# Substitutions in a minibinder against a putative tail fiber protein

The target was the putative tail fiber protein gp53-like C-terminal domain-containing protein from Enterobacterales.

Target sequence: MKNLGLKEGAKLAAAEGLLNSDGYITIPMIVNGVPKKWIFQWMTGPICNKEDVTYPVLQFPLAFPNMCLIALTATKGDDTKFSDQVFQVSSWTNSEVKVFPQWFGTGSQGLCYPLIIAIGY

Starting binder sequence: MTDLELYFEAKRVQRRVNQGVVEGDPKASAATELVKKMQEIIQRGARKGTFSAEDKKEAIAYIKEILSQL

Predicted structure:
């Protein structure tokens, strides 16, 4: 039964990944007859406990060889259910994402950090 | 080395290992368990906003060990 069924799929590289708290997966695919790797990445950044500070640029766990198509962020608050801070994605490159911490409260902010998901190839 | 410098050095080393893994470098693949241990320390400090002296020393040791294997 060799060479029956999904012969083209059997010749693609295997999916790869680092399954950790910051990590990635690569999924081989064919786009317009050309092999590509679809890459999904996730990570967190360091805490930000102040409004309007320069937040460090965050490096993706793996640089996209071609393009970061989209980067998304959400706020991870602390266990006190206090989260008046929002991280906003401002820009990205193939290897990095820039986010801005924005605080909407009136008191001291809790310990929050950004959750990042990035998708590309 | 400052806390922020340590954070970014660890991320650079992690990326170098990740790049090697996707390129099929067996030395990089063999280093992934050390990267996981380094990442645990780095994320702990980043989420607290500071690294203890013990964590900095341990993270630096992991960084050195990983680089020696690449």

All structures and outcomes below were computed by a predictive model, not measured in an assay.

## 1. R15F/N18V

The R15F/N18V design was predicted to bind more weakly than the start and was discarded. In the binder's first helix, R15 had hydrogen-bonded to the backbone of target F60 and S95, while N18 had bonded to the backbone of target P61 and rested against Y24. Neither new side chain can make such bonds, a possible cause, although the variant could not be placed reliably on the target.

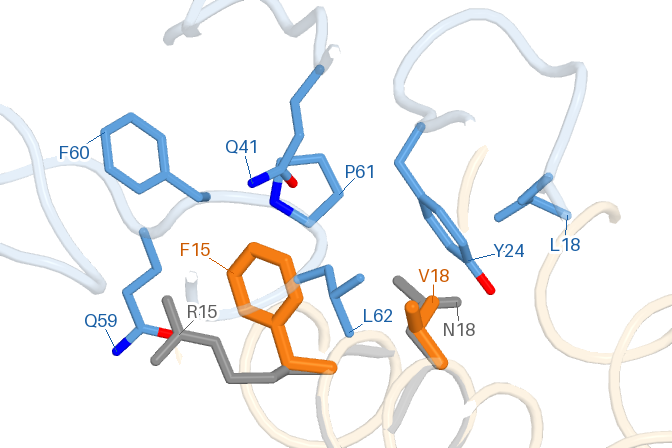
R15F/N18V laid onto the earlier pose near target Y24, F60 and P61, with old side chains gray, new ones orange and target residues blue. The close-ups each come from a single predicted structure, whose polar contacts are dashed; only those that persist from model to model count as bonds in the text.

## 2. A46F/G49W

With A46F/G49W, the design ranked lower than the start, which was retained. Binder A46, in the second helix, had lain against target P46 and shared a backbone hydrogen bond with I47, which binder loop residue G49 only grazed. Large rings may have crowded this close approach, but the new complex was too uncertain to tell.

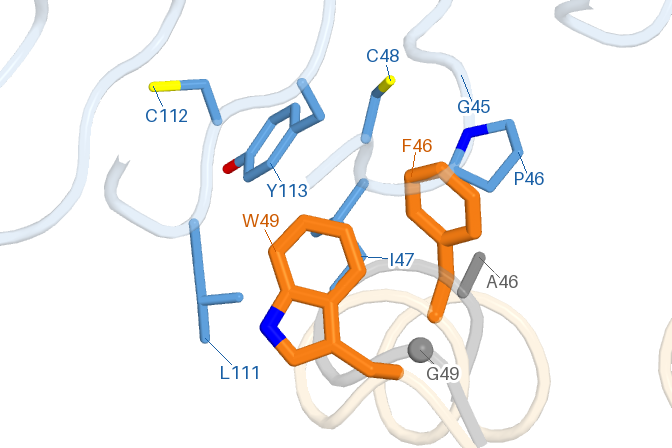
A46F/G49W laid onto the earlier pose beside target P46, I47 and Y113.

## 3. F8L/V21I

F8L/V21I left predicted binding about the same and was not kept. In the first helix, L8 retained little of the phenylalanine's contact with target P56, and I21, like the valine before it, only brushed target Y24. Binder V22 also lost its contact with Y24, suggesting that some looseness in this packing was tolerable.

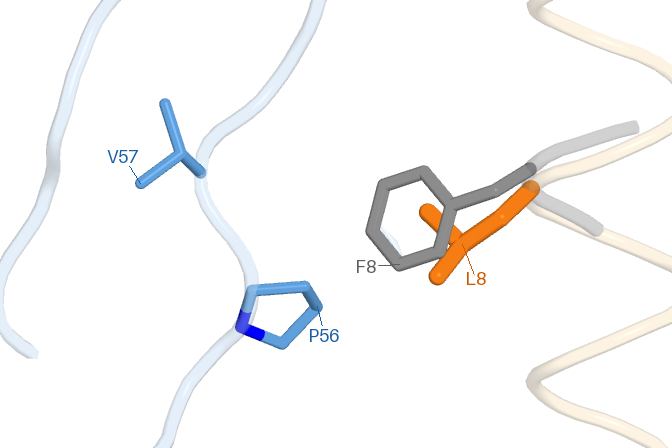
F8L beside target P56 and V57.

## 4. R15L/A46S

The R15L/A46S design ranked level with the start, which remained the best design so far. Leucine gave up the arginine's hydrogen bonds to the target backbone but settled against target L62 and A63, so nonpolar packing may have compensated. Binder S46 preserved the alanine's contact with target P46 and its backbone bond with I47.

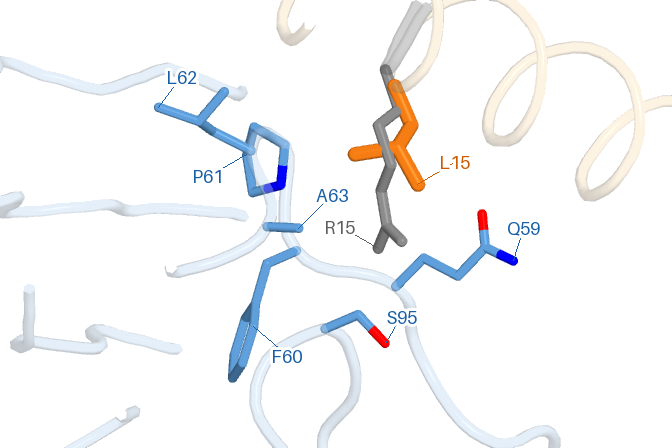
R15L among target F60, L62, A63 and S95.

## 5. K36V/K48A

K36V/K48A gave a better predicted binder, which became the best design so far. Both positions lie in the second helix. K36 had leaned on target L18, whereas V36 only skimmed L18 and N20, and binder position 48 stayed at the fringe of target I47. These contacts did not explain the gain, and neither substitution was tested alone.

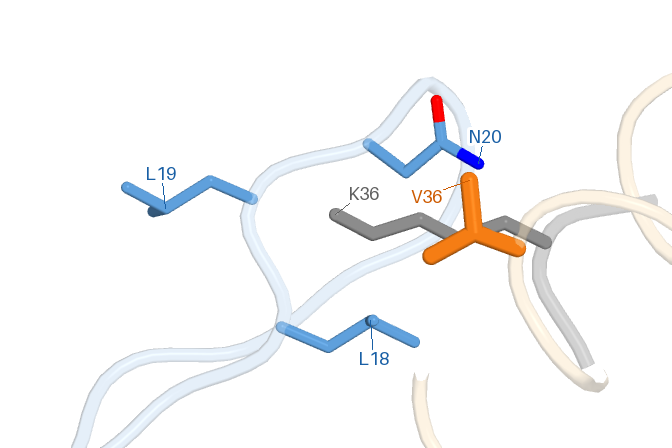
K36V next to target L18, L19 and N20.

## 6. R15Y/Q19M

The R15Y/Q19M design was expected to be a far weaker binder than the best design so far and was dropped. Tyrosine removed the guanidinium group that had bonded to the backbone of target F60 and S95. One helical turn away, Q19 had made only glancing contact with target L62 and A63. No dependable arrangement emerged for the variant, leaving the cause unresolved.

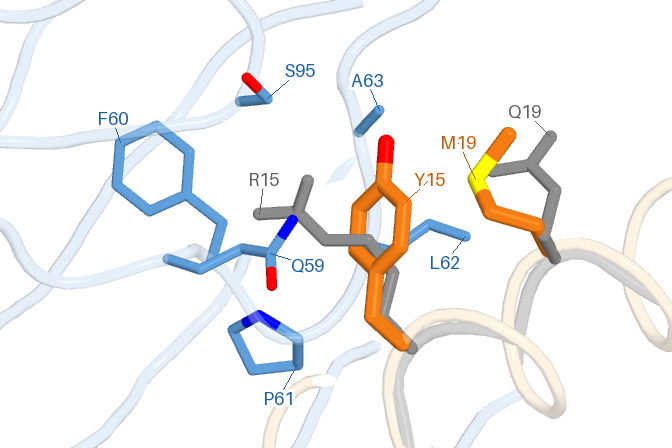
R15Y/Q19M with target F60, L62, A63 and S95.

## 7. R15H/N18D

R15H/N18D ranked far lower and was rejected. Histidine is shorter than arginine, and aspartate lacks the amide with which N18 had donated a hydrogen bond to the backbone of target P61. The pair may therefore have lost its hold on this target loop, though the variant's position was too uncertain to confirm it.

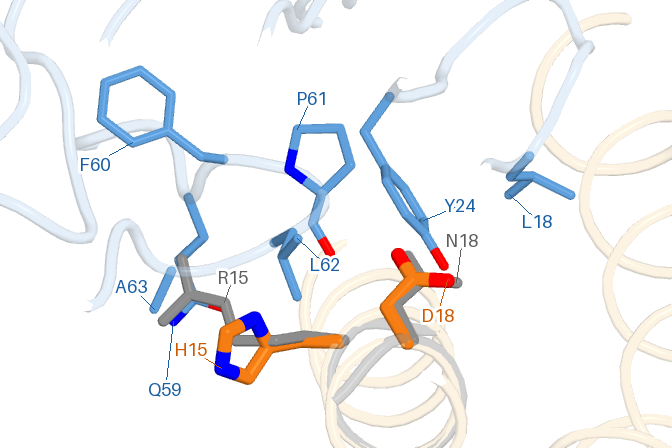
R15H/N18D laid onto the earlier pose near target Y24, F60 and P61.

## 8. Y7F

Y7F made no appreciable difference to predicted binding, and tyrosine was retained. Removing the hydroxyl from this first-helix residue eliminated a hydrogen bond to the backbone of target T44, while the ring stayed on P46 and also met G45. The hydroxyl thus appeared dispensable.

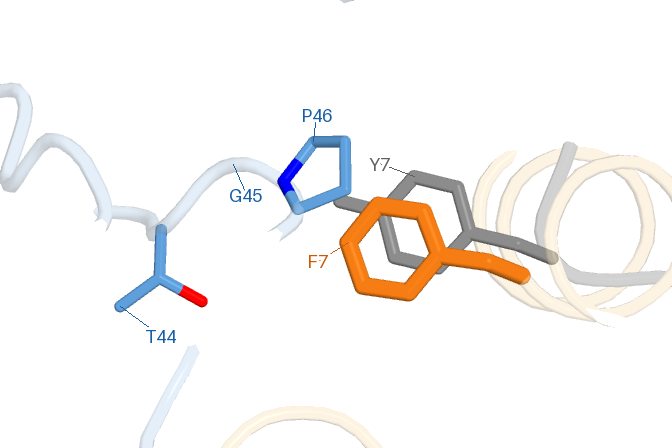
Y7F against target T44, G45 and P46.

## 9. R15F/R47W

The R15F/R47W design was predicted to bind about as well as the best design so far and was not adopted. F15 exchanged the arginine's hydrogen bonds for contact with target L62 and A63. W47, in the second helix, kept contact with target Y113 and extended to K76 and D78. Broader packing may have offset the lost bonds, but the individual effects could not be separated.

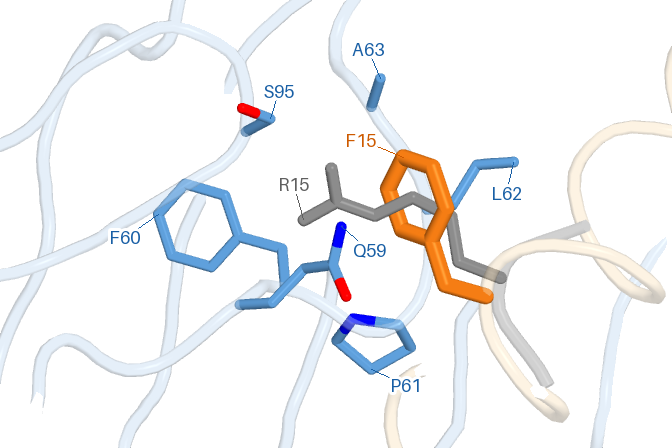
R15F beside target Q59, L62 and A63.

## 10. Q43D/A46K

With Q43D/A46K, the binder was predicted to bind more tightly, and both substitutions were carried forward. Q43 had hydrogen-bonded to target D22 and T44, whereas D43 bonded to S21. K46 traded the alanine's contacts with target P46 and I47 for hydrogen bonds to T44 and the G45 backbone, along with packing against Y113. A long side chain ending in an amine plausibly suited these polar groups, although credit belonged to the pair.

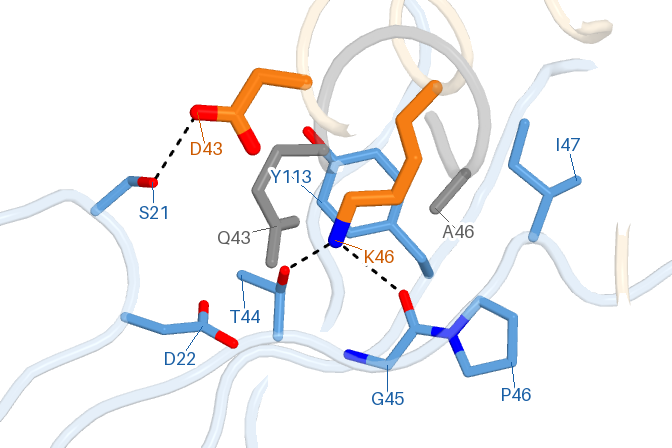
Q43D/A46K with target S21, D22, T44, G45 and Y113.

## 11. F8N/R15F

F8N/R15F produced a much poorer predicted binder and was set aside. F8 had covered target P46, P56 and L58, but the small, polar N8 found no lasting contact. F15 lay against target Q59, L62, A63 and S95 without the arginine's hydrogen bonds. Since R15F had been tolerated alongside R47W, losing the hydrophobic residue at position 8 may have contributed, but the parent designs differed.

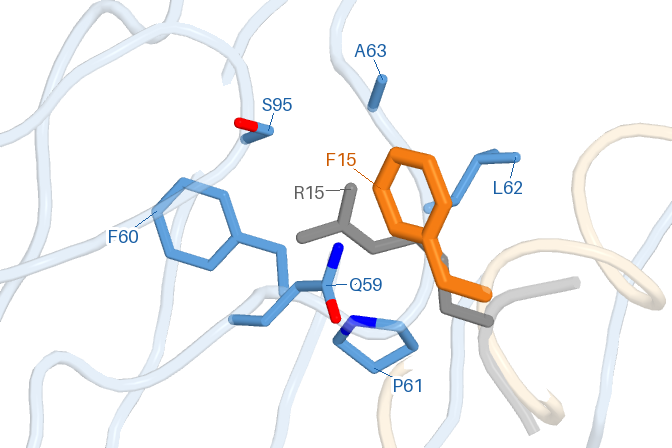
R15F among target Q59, L62, A63 and S95.

## 12. K11A

K11A ranked higher and became the best design so far. This first-helix substitution removed a salt bridge with target D22, and the alanine sat against target Q59 instead. Binder R15 gained a hydrogen bond to Q59, and binder L4 shifted from target P46 to P56. The smaller side chain may have let the helix settle more favorably, outweighing the lost charge pair.

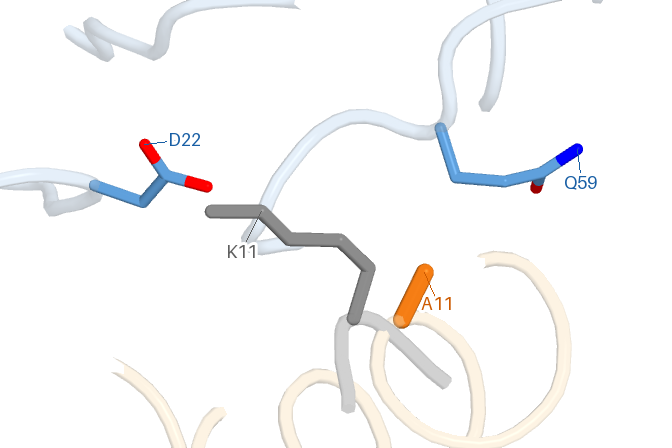
K11A with target D22 and Q59.

## 13. Q14I/E58K

The Q14I/E58K design was expected to be a stronger binder and was carried forward. In the first helix, Q14 had only brushed target D22 and P61, and I14 remained marginally near P61. Binder position 58, in the third helix, had no persistent target contact before or after. Hydrogen bonds shifted elsewhere, with binder Q39 now engaging the side chain of target D22, but the contacts offered no clear explanation.

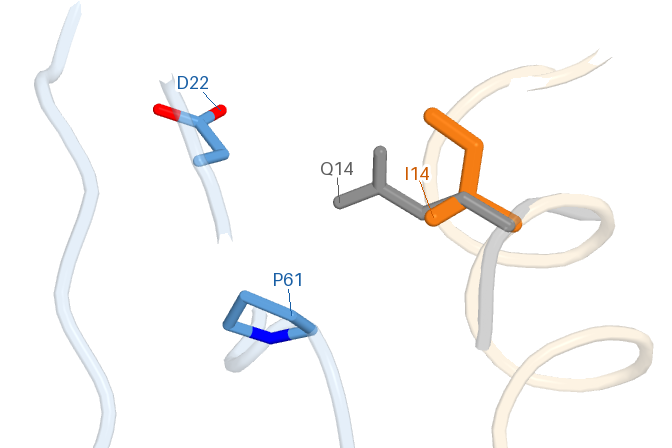
Q14I near target D22 and P61.

## 14. L4V/R47P

L4V/R47P was predicted to bind far worse and was discarded. Shortening L4, early in the first helix, removed its contact with target P56. P47 lost the arginine's hydrogen bond to target T44 and scarcely reached Y113. Proline may also have distorted the second helix beside binder K46, which no longer lay against T44. Either substitution could have caused the decline.

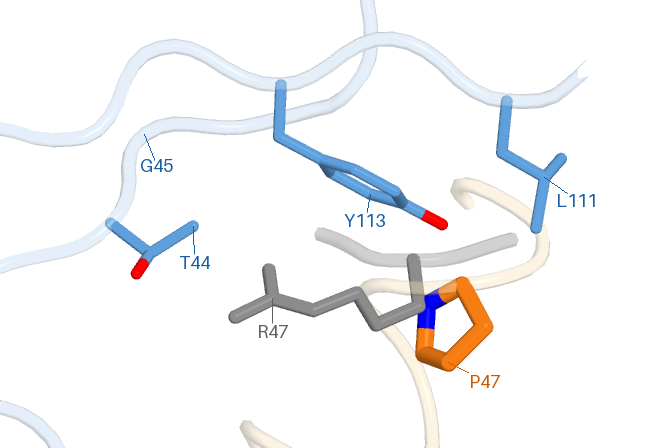
R47P beside target T44, L111 and Y113.

## 15. K46M

K46M alone ranked far lower, so lysine stayed. In the best design so far, K46 formed a salt bridge with target D22, hydrogen-bonded to the T44 backbone, lay along T44, G45 and P46, and shared a backbone bond with I47. Methionine touched target T44 and Y113 and made a backbone hydrogen bond to Y113, but lost the lysine's polar interactions. Because the side chains are similar in length, the charged amine was probably what mattered.

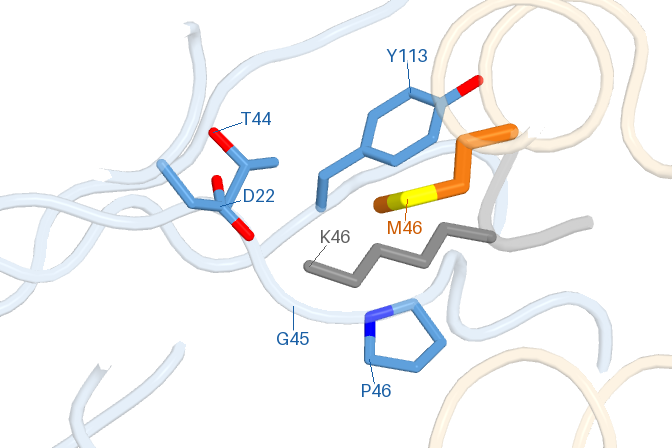
K46M with target D22, T44, P46 and Y113.

## 16. R15M

The R15M design was a poorer predicted binder and was not kept. Methionine spread across target Q59, F60, L62, A63 and S95, but lacked the arginine's hydrogen bonds to Q59 and the backbone of F60 and S95. Packing apparently fell short of replacing them here. The earlier tolerance of leucine and phenylalanine may have reflected their partner substitutions, or parents in which R15 had not yet bonded to Q59.

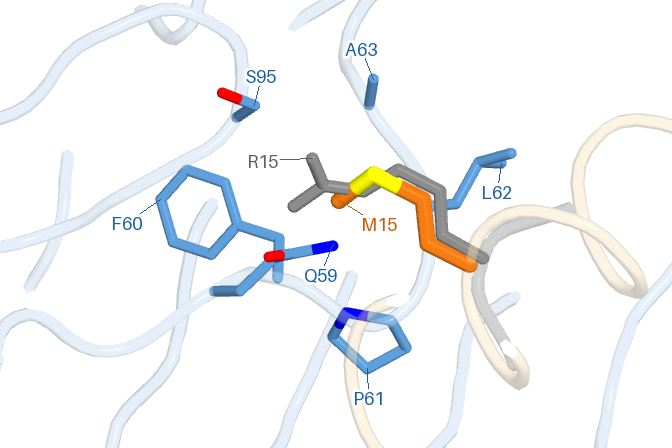
R15M among target Q59, F60, L62, A63 and S95.

## 17. V21K/K46N

V21K/K46N was predicted to bind much more weakly and was rejected. Where valine had made little contact, K21 gained a salt bridge with target E16 and hydrogen bonds to Y24 and the G17 backbone. N46 engaged target G45 and Y113 but lost the salt bridge with D22. In light of K46M, losing that lysine was the likelier cause, although V21K was not tested alone.

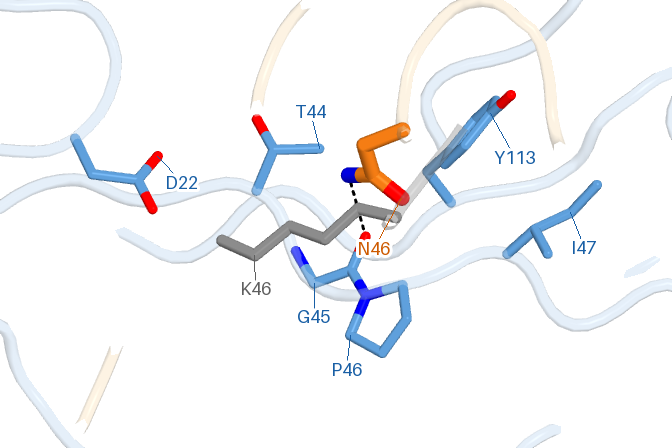
K46N near target D22, G45 and Y113.

## The final design and the target's preferences

The best design overall was design 13, which carried K11A/Q14I/K36V/Q43D/A46K/K48A/E58K. It ranked far higher than the start, and its interface was predicted with confidence.

Final binder sequence: MTDLELYFEAARVIRRVNQGVVEGDPKASAATELVVKMQEIIDRGKRAGTFSAEDKKKAIAYIKEILSQL

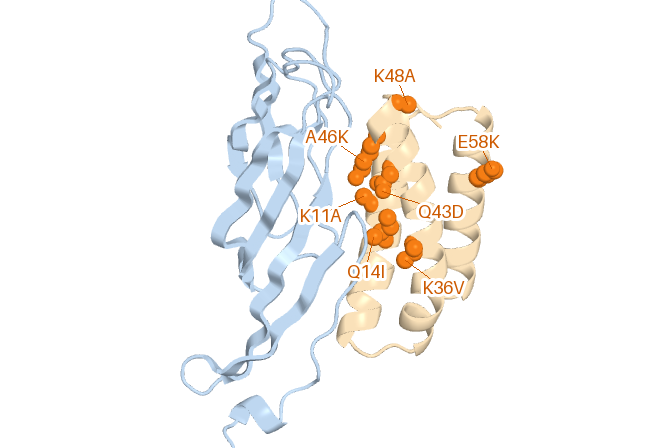
The whole final complex, with the target pale blue, the binder pale orange and side chains that differ from the start as orange spheres.

The predictions favored two long, positively charged binder residues, each supported by a single substitution. K46 paired with target D22 and followed the backbone from T44 to I47, while R15 hydrogen-bonded to target Q59, F60 and S95. Position 11 instead favored a small alanine over lysine, even at the cost of a salt bridge.

Around these residues, the favored first helix placed nonpolar or aromatic side chains at positions 4, 7, 8 and 22 against target P56, P46, Q59 and the Y24 and L62 pair, respectively, with binder N18 bonding to the P61 backbone. The second helix supplied polar Q39, D43 and R47 for target D22, S21 and T44. These roles were less certain, resting mostly on modelled contacts and paired substitutions.

The predictions argued most directly against replacing K46 or R15 with methionine. Evidence from pairs also counselled against asparagine at 8 or 46, bulky rings at 46 and 49, proline at 47 with a shortened residue 4, and replacing R15 together with N18 or Q19.